Substitutions in a minibinder against a Stenotrophomonas DUF4148 protein

A histidine on a helix of the target, a DUF4148 domain-containing protein from Stenotrophomonas, met the starting binder in two ways, hydrogen bonding with a serine while lying against a leucine. The rest of the site was mostly helical and mixed hydrophobic side chains with glutamines and glutamates.

Target sequence: MRNINMRYFMTKLVITSALLIGSGSAVAQGGGAAQFGALGGTHAGNALACGATPEQAAKLRASHKAQAKTVFGAEAGFDQAYDTAEAQTQKKITDAWKKGQYKPTSEVCSELMKQVRS

Starting minibinder, 80 residues: SPFINALKNMVKWLEKLPDPDYALKSFKLYILSLQDPVIKALAKRLYDFAEEKRDFHKSPEFLEEAEKLLEEIEEIEENA

A model of the two together, with the target as the first chain:
């Protein structure tokens, strides 16, 4: 079981890089820390675009990071890789939203605002 | 190809989390943000399985279904 999941991860992480945002060309290079950081930044950026306060977005980021750390926290450089990807991705989303180039769907906003208020 | 590593990490996340409810909430947000309807439907299938199984992180059936999902997505990417 663990070996099967590890083989899939090891094989695919060596061969391919992943983009985390739709059809956009935002490349999140690196291992799991950077990829989860980009996920956290995506959720926080979308939350801000949906009308969340900076405090609500910071809570969401902290919760997502805490969960990611349970999986990847023993890896050297976890905090730096996670925080860098998180900040870059959040900024990319909020910048695109402010420029009118991106808007989260009403479905995304409804679910995000439910989560940040609970 | 931009979603595969994220989905693999999300699947690993669901299995290993001390708080699976937060992982399910994050997974739902990820699915709602996906634009490819085929990949979105596949990911939703796994989400529904996980939501149905309250102790899914201990379930061999969930882990087997998650591996099937990853294989199906890899085939879609290889043929794209």
């Amino acid at each position: 079981m663990r070996n099967i999941n590890m083989r899939y991860f090891m094989t695919k992480l060596v061969i391919t890089s992943a983009l985390l945002i739709g059809s956009g060309s935002a490349v999140a290079q690196g291992g799991g820390a950077a990829q989860f950081g980009a996920l956290g930044g995506t959720h926080a950026g979308n939350a801000l675009a949906c009308g969340a306060t900076p405090e609500q977005a910071a809570k969401l980021r902290a919760s997502h990071k805490a969960q990611a750390k349970t999986v990847f926290g023993a890896e050297a450089g976890f905090d730096q890789a996670y925080d860098t990807a998180e900040a870059q991705t959040q900024k990319k989303i909020t910048d695109a939203w402010k420029k009118g180039q991106y808007k989260p769907t009403s479905e995304v906003c409804s679910e995000l605002m439910k989560q940040v208020r609970s | 190809s931009p979603f595969i590593n994220a989905l693999k990490n999300m699947v690993k996340w669901l299995e290993k989390l001390p708080d699976p409810d937060y992982a399910l909430k994050s997974f739902k947000l990820y699915i709602l943000s996906l634009q490819d309807p085929v990949i979105k439907a596949l990911a939703k299938r796994l989400y529904d399985f996980a939501e149905e199984k309250r102790d899914f992180h201990k379930s061999p059936e969930f882990l087997e279904e998650a591996e099937k999902l990853l294989e199906e997505i890899e085939e879609i990417e290889e043929n794209a």

All structures and effects described here came from a model that predicted the complex and rated its interface, and none was measured.

The starting binder engaged the target mainly through its first two helices. On helix 1, Asn9 and Trp13 faced a target patch that included Gln35, Phe36, Gln67 and Phe72. On helix 2, Ser26 and Leu29 met the target's histidine, His43, and Lys28 formed a salt bridge with target Glu111. Each round changed the running best and was compared with it, and substitutions were carried forward only when they improved on it.

Round 1 combined Leu29Lys, Ser33Asp and Leu63Ala. On binder helix 2, Leu29 lay against target His43, Glu111, Leu112 and Gln115, and Ser33 grazed target Asn46 and Val108, while Leu63 on helix 4 had no consistent target contact. Predicted affinity decreased. The variant could not be placed reliably on the target. New charges at a partly hydrophobic surface may have been responsible, but the effects of the three substitutions could not be separated.

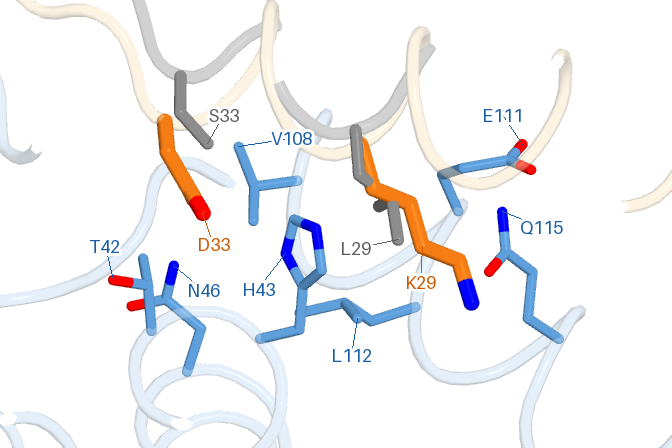
Leu29Lys and Ser33Asp overlaid on the earlier pose near target His43, Asn46 and Leu112, with old side chains gray, new ones orange and target residues blue. Only one of the repeated predictions is pictured each time, with dashes for its possible hydrogen bonds; the text counts only contacts that most of the models share.

Round 2 made Leu29Asn alone, replacing the same leucine between target His43 and Leu112. The substitution was predicted to be deleterious, and the binding arrangement was again uncertain. Asparagine is close to leucine in size but polar, which suggested that this spot needed a hydrophobic side chain, a reading that also fitted round 1.

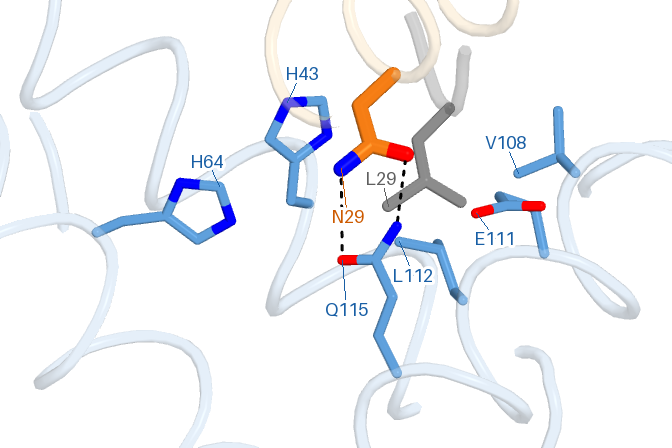
Leu29Asn beside target His43, Glu111, Leu112 and Gln115.

In round 3, Leu32Arg changed a helix 2 residue that rested on target Glu107 and Glu111. The variant was expected to be a weaker binder, and no dependable model of its complex emerged. Although arginine might seem suited to neighboring glutamates, leucine probably covered the nonpolar stems of those side chains, a role that a flexible, charged residue would fill less well.

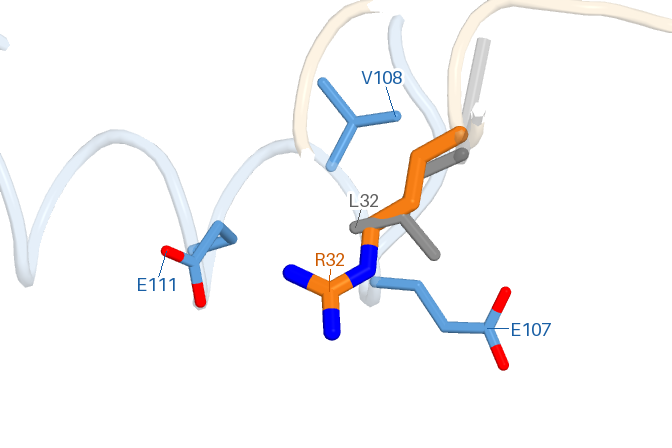
Leu32Arg overlaid on the earlier pose, with target Glu107, Val108 and Glu111.

Round 4 introduced Ile39Glu on helix 3, where the isoleucine had no lasting contact with the target. Predicted affinity increased, and the variant became the running best. Glu39 only just reached target Lys12, and the binder shifted. Its Asn9 moved from target Phe36 toward Gln35, and its Tyr22 and Lys25 lost hydrogen bonds to target His64 and Gln115. Attraction to the lysine may have helped, but the contacts did not clearly explain the gain.

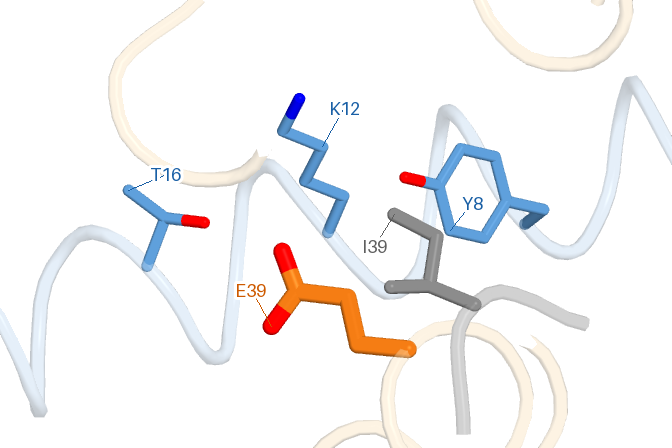
Ile39Glu near target Tyr8, Lys12 and Thr16, with the old binder overlaid on the new pose.

Round 5 tested Leu17Glu in the loop after helix 1, where the leucine touched target Gln67 and Val71. This was predicted to be strongly deleterious, and the binder's position became uncertain. A carboxylate beside the target's valine would probably have had to shed water without gaining a charged partner.

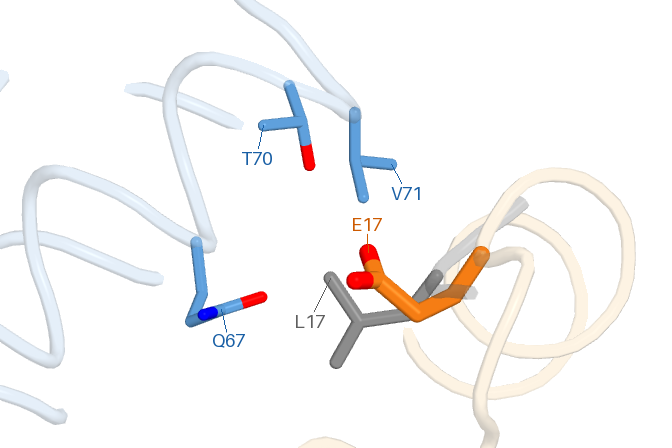
Leu17Glu overlaid on the earlier pose, with target Gln67, Thr70 and Val71.

In round 6, Asp36Ser altered the loop after helix 2, where the aspartate leaned on target Ile15. Predicted affinity decreased sharply, and the complex could not be modelled with confidence. The isoleucine contact hardly accounted for so large an effect. Aspartate often stabilizes turns and the starts of helices, so it may have been holding the loop in shape.

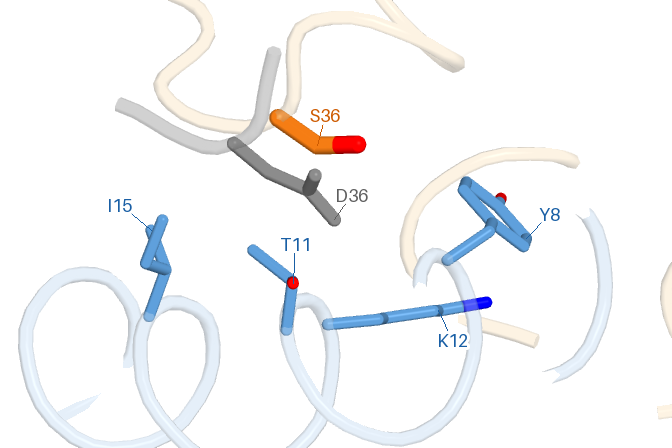
Asp36Ser overlaid on the earlier pose, near target Lys12 and Ile15.

Round 7 made Glu77Leu on helix 4, at a glutamate that formed a salt bridge with target Lys12. The change was predicted to be neutral and was not kept. Leu77 made no stable target contact, and the binder moved. Its Asn9, Trp13 and Tyr22 gained contacts while its Ala6 and Leu17 lost some. These changes may have balanced out, or the salt bridge may have contributed little.

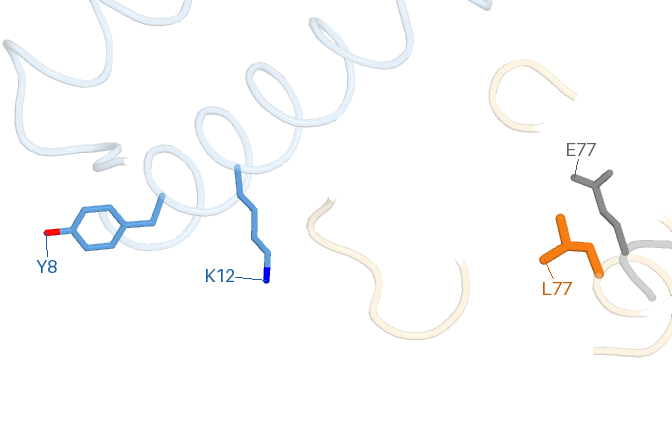
Glu77Leu with target Tyr8 and Lys12.

Round 8 combined Asn9His, Trp13Phe and Gln35Glu. Binder Asn9 hydrogen bonded to target Gln35 and touched Phe72, binder Trp13 covered target Phe36, Gln67, Ala68 and Val71, and the binder's own Gln35, in a loop, met target Leu19. The result was expected to be a weaker binder. His9 kept the hydrogen bond and added target Gly31 and Gly32, Phe13 exchanged target Ala68 for Phe72, and Glu35 had no regular partner. The backbone of binder Ala6 also lost its hydrogen bond to target Gln35. No single substitution could be blamed.

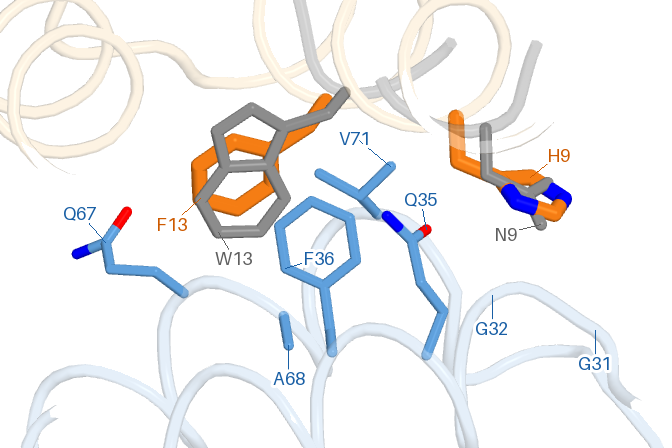
Asn9His and Trp13Phe with target Gly31, Gly32, Gln35, Phe36, Gln67 and Val71.

Round 9 tested Ser33Tyr on helix 2, where the serine now made only glancing contact with target Leu19 and Thr42. It was predicted to be beneficial and was carried forward. In a shifted pose, Tyr33 lay among target Ile15, Leu19, Leu39, Thr42, His43 and Val108 and hydrogen bonded to His43. Binder Leu32 and Gln35 also picked up target Glu111 and Lys12, respectively. The ring probably filled space that serine had left empty while bringing a hydroxyl within reach of the histidine.

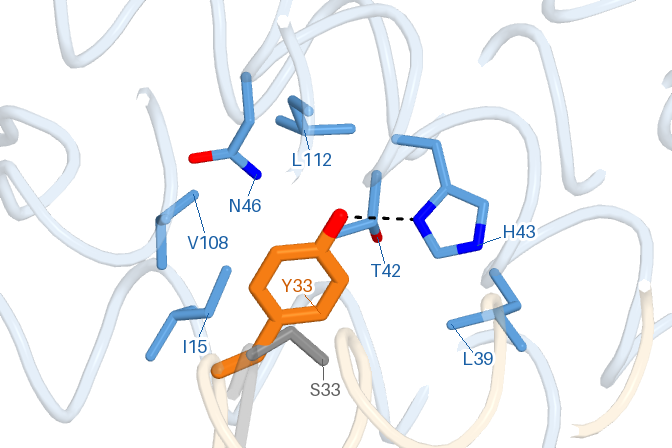
Ser33Tyr with target Ile15, Leu39, Thr42, His43 and Val108.

In round 10, Tyr33Gln replaced that ring, with its hydrogen bond to target His43, by a flexible amide. Predicted affinity decreased. Gln33 touched only target Thr42, and as the pose changed, binder Leu32 and Gln35 lost contacts too. The ability to hydrogen bond was apparently not enough without the ring's broad surface.

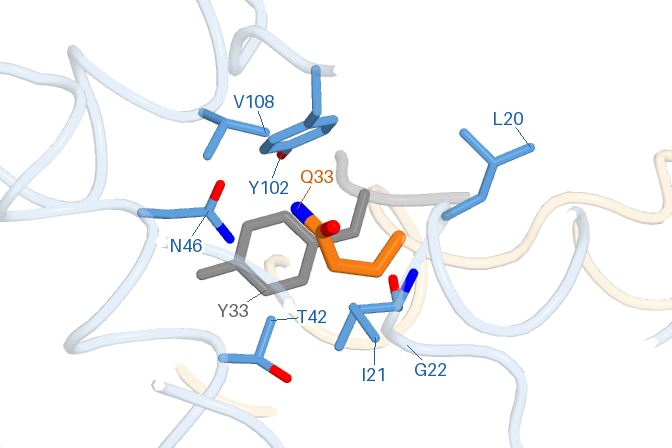
Tyr33Gln with target Thr42, Asn46 and Val108.

Round 11 made Lys25Tyr on helix 2, where the lysine ran alongside target Gln115. The substitution was predicted to be deleterious. Yet Tyr25 kept that contact and hydrogen bonded to the backbone of target Glu111, and binder Tyr22 gained a hydrogen bond to target His64. The contacts did not explain the outcome, which showed that extra modelled hydrogen bonds need not raise predicted affinity.

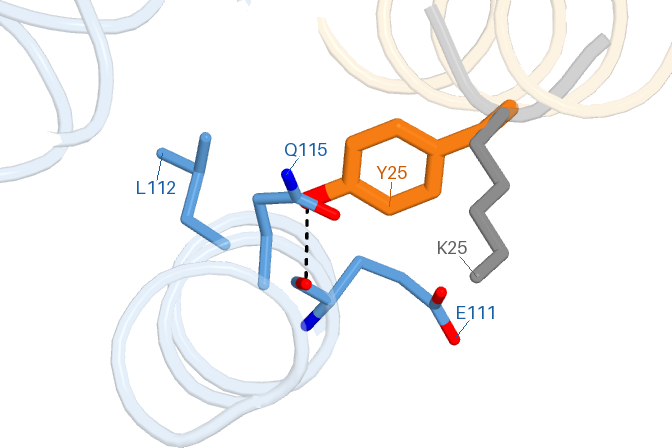
Lys25Tyr with target Glu111, Leu112 and Gln115.

Round 12 tried Tyr33Thr, at the tyrosine spanning target Leu39, His43 and Val108. This variant was expected to be a much weaker binder. Thr33 reached only target Val108, the pose moved, and binder Leu32 lost that valine while binder Gln35 lost target Lys12 and Ile15. Threonine is short, and its branching next to the backbone suits helices poorly, which may have added to the cost of losing the ring.

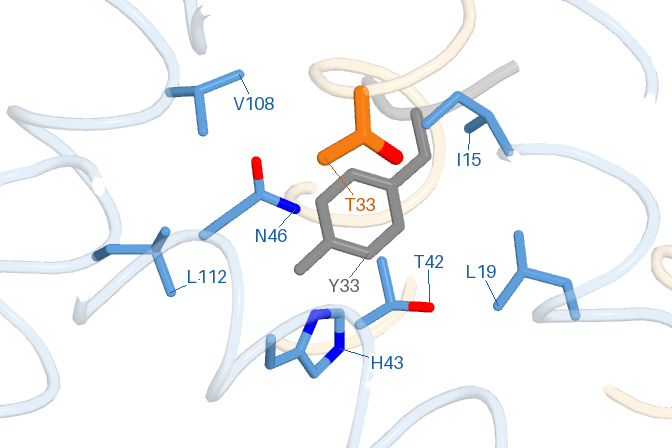
Tyr33Thr with target Thr42, His43, Asn46 and Val108.

In round 13, Tyr33Asn put a short amide in place of the tyrosine bonded to target His43. Predicted affinity decreased. Asn33 touched target Thr42 and hydrogen bonded to Asn46, but the binder shifted and its Leu32 and Gln35 lost the same contacts as in round 10. The new hydrogen bond seemingly could not make up for the lost packing.

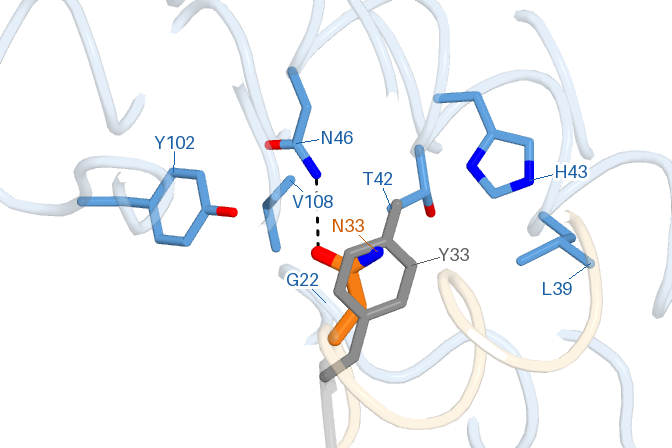
Tyr33Asn with target Leu39, Thr42, His43 and Asn46.

Round 14 introduced Leu17Phe at the loop leucine, which by then rested on target Val71 alone. A weaker binder was expected from this change. Phe17 touched both target Gln67 and Val71, while binder Leu32 lost target Glu111. Together with round 5, this suggested that the position suited a moderately sized aliphatic side chain, although the local contacts revealed no fault with the ring.

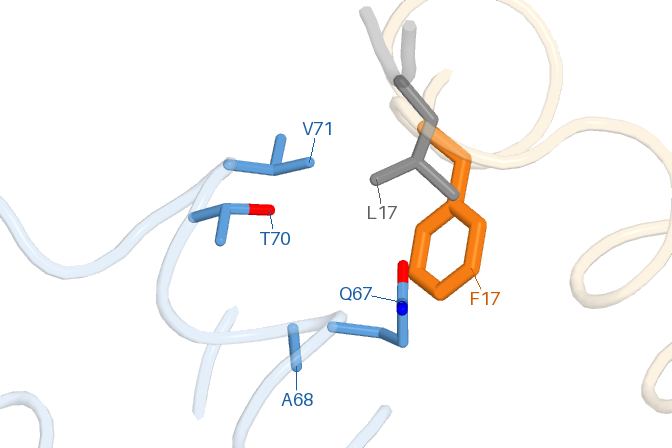
Leu17Phe with target Gln67, Ala68, Thr70 and Val71.

Round 15 made Ala6Phe on helix 1, where the alanine's contact was a backbone hydrogen bond to target Gln35. Predicted affinity increased, giving a new running best. Phe6 settled against target Gln35, Phe36 and Leu39, and binder Asn5 gained a hydrogen bond to target Gln35. The ring likely covered hydrophobic surface that a methyl group could not reach.

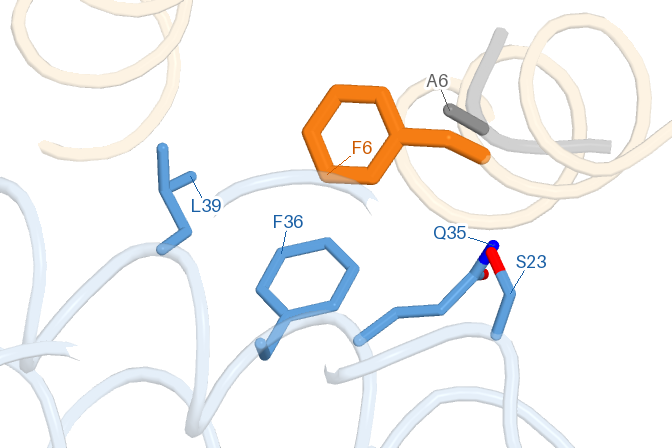
Ala6Phe with target Gln35, Phe36 and Leu39.

Round 16 combined Pro2Glu, Trp13Phe and Glu15Asn on helix 1. Pro2 touched target Leu20 and Ser23 and made a backbone hydrogen bond to target Gln35. Trp13 contacted target Phe36, His64, Gln67, Ala68, Val71 and Phe72 and bonded to the Gln67 backbone, whereas binder Glu15 had no persistent target contact. The set was predicted to be beneficial and was kept. Glu2 merely brushed target Ser25 and Gln35, Phe13 retained target Phe36, Gln67 and Val71, and Asn15 stayed off the interface. Binder Leu17 regained target Gln67, but binder Asn5, Asn9 and Tyr22 lost contacts. The sparser contacts did not account for the gain, and Trp13Phe, also present in round 8, could not be credited on its own.

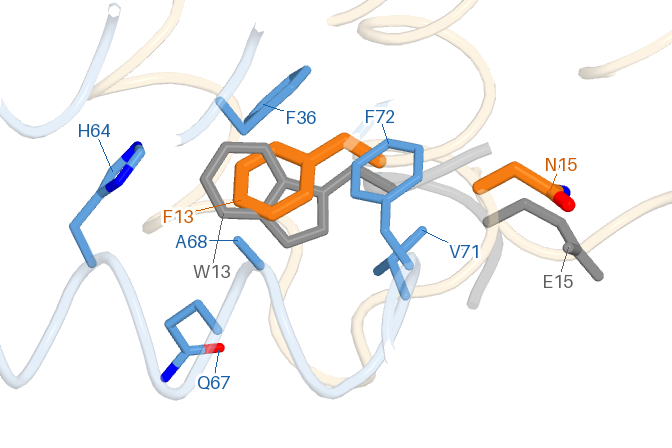
Trp13Phe and Glu15Asn with target Phe36, Gln67, Val71 and Phe72.

Round 17 brought together Glu2Lys, Phe6Ile and Asn9Val. Glu2 lay at the edge of target Ser25 and Gln35, Phe6 covered target Gln35, Phe36 and Leu39, and Asn9 hydrogen bonded to target Gln35 and touched Phe72. Predicted affinity decreased greatly. Lys2 met target Leu20, Ile6 only skimmed target Leu19 and Gln35, and Val9 contacted target Phe36 and Phe72 without the hydrogen bond. Losing both the ring and that bond plausibly outweighed contacts gained elsewhere, though no substitution was isolated.

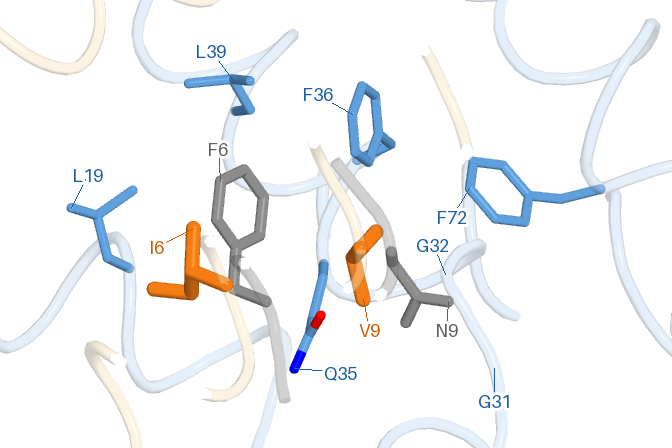
Asn9Val and Phe6Ile with target Gln35, Phe36, Leu39 and Phe72.

The best design overall was that of round 16, which carried Pro2Glu, Ala6Phe, Trp13Phe, Glu15Asn, Ser33Tyr and Ile39Glu. It was expected to be a much stronger binder than the start, and its interface was predicted with confidence.

Final sequence: SEFINFLKNMVKFLNKLPDPDYALKSFKLYILYLQDPVEKALAKRLYDFAEEKRDFHKSPEFLEEAEKLLEEIEEIEENA

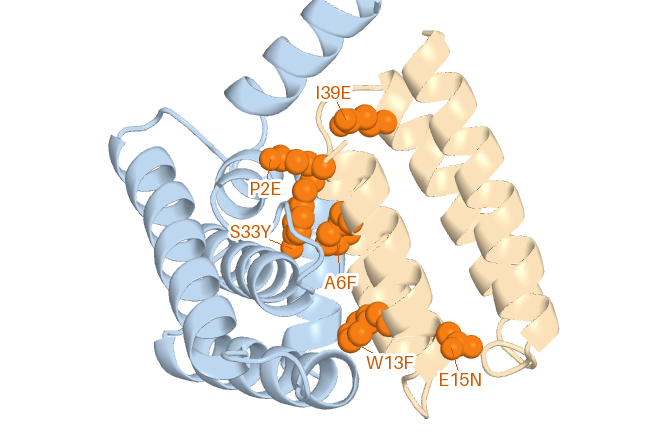
The whole final complex, with the target pale blue, the binder pale orange and side chains that differ from the start as orange spheres.

The predictions favored a binder that covered two neighboring patches on this target. Around target His43, they preferred tyrosine at binder position 33, for its combination of bulk and a hydrogen bond, and leucines at 29 and 32. Along target Phe36, Leu39 and Val71, they preferred phenylalanine at binder position 6 and leucine at 17, with an aromatic residue at 13 in every variant. Binder Asn9 supplied a hydrogen bond to target Gln35 but was never changed alone, and binder Tyr22, Ser26 and Lys28 made polar contacts that went untested. Lys25, Asp36 and Glu39 were also favored in the binder, for less clear reasons. The predictions argued against polar or charged replacements for the interface leucines, smaller polar residues at 33, serine at 36, and aromatic rings at 17 or 25. Added bulk helped where a small side chain faced hydrophobic target surface that it could not cover.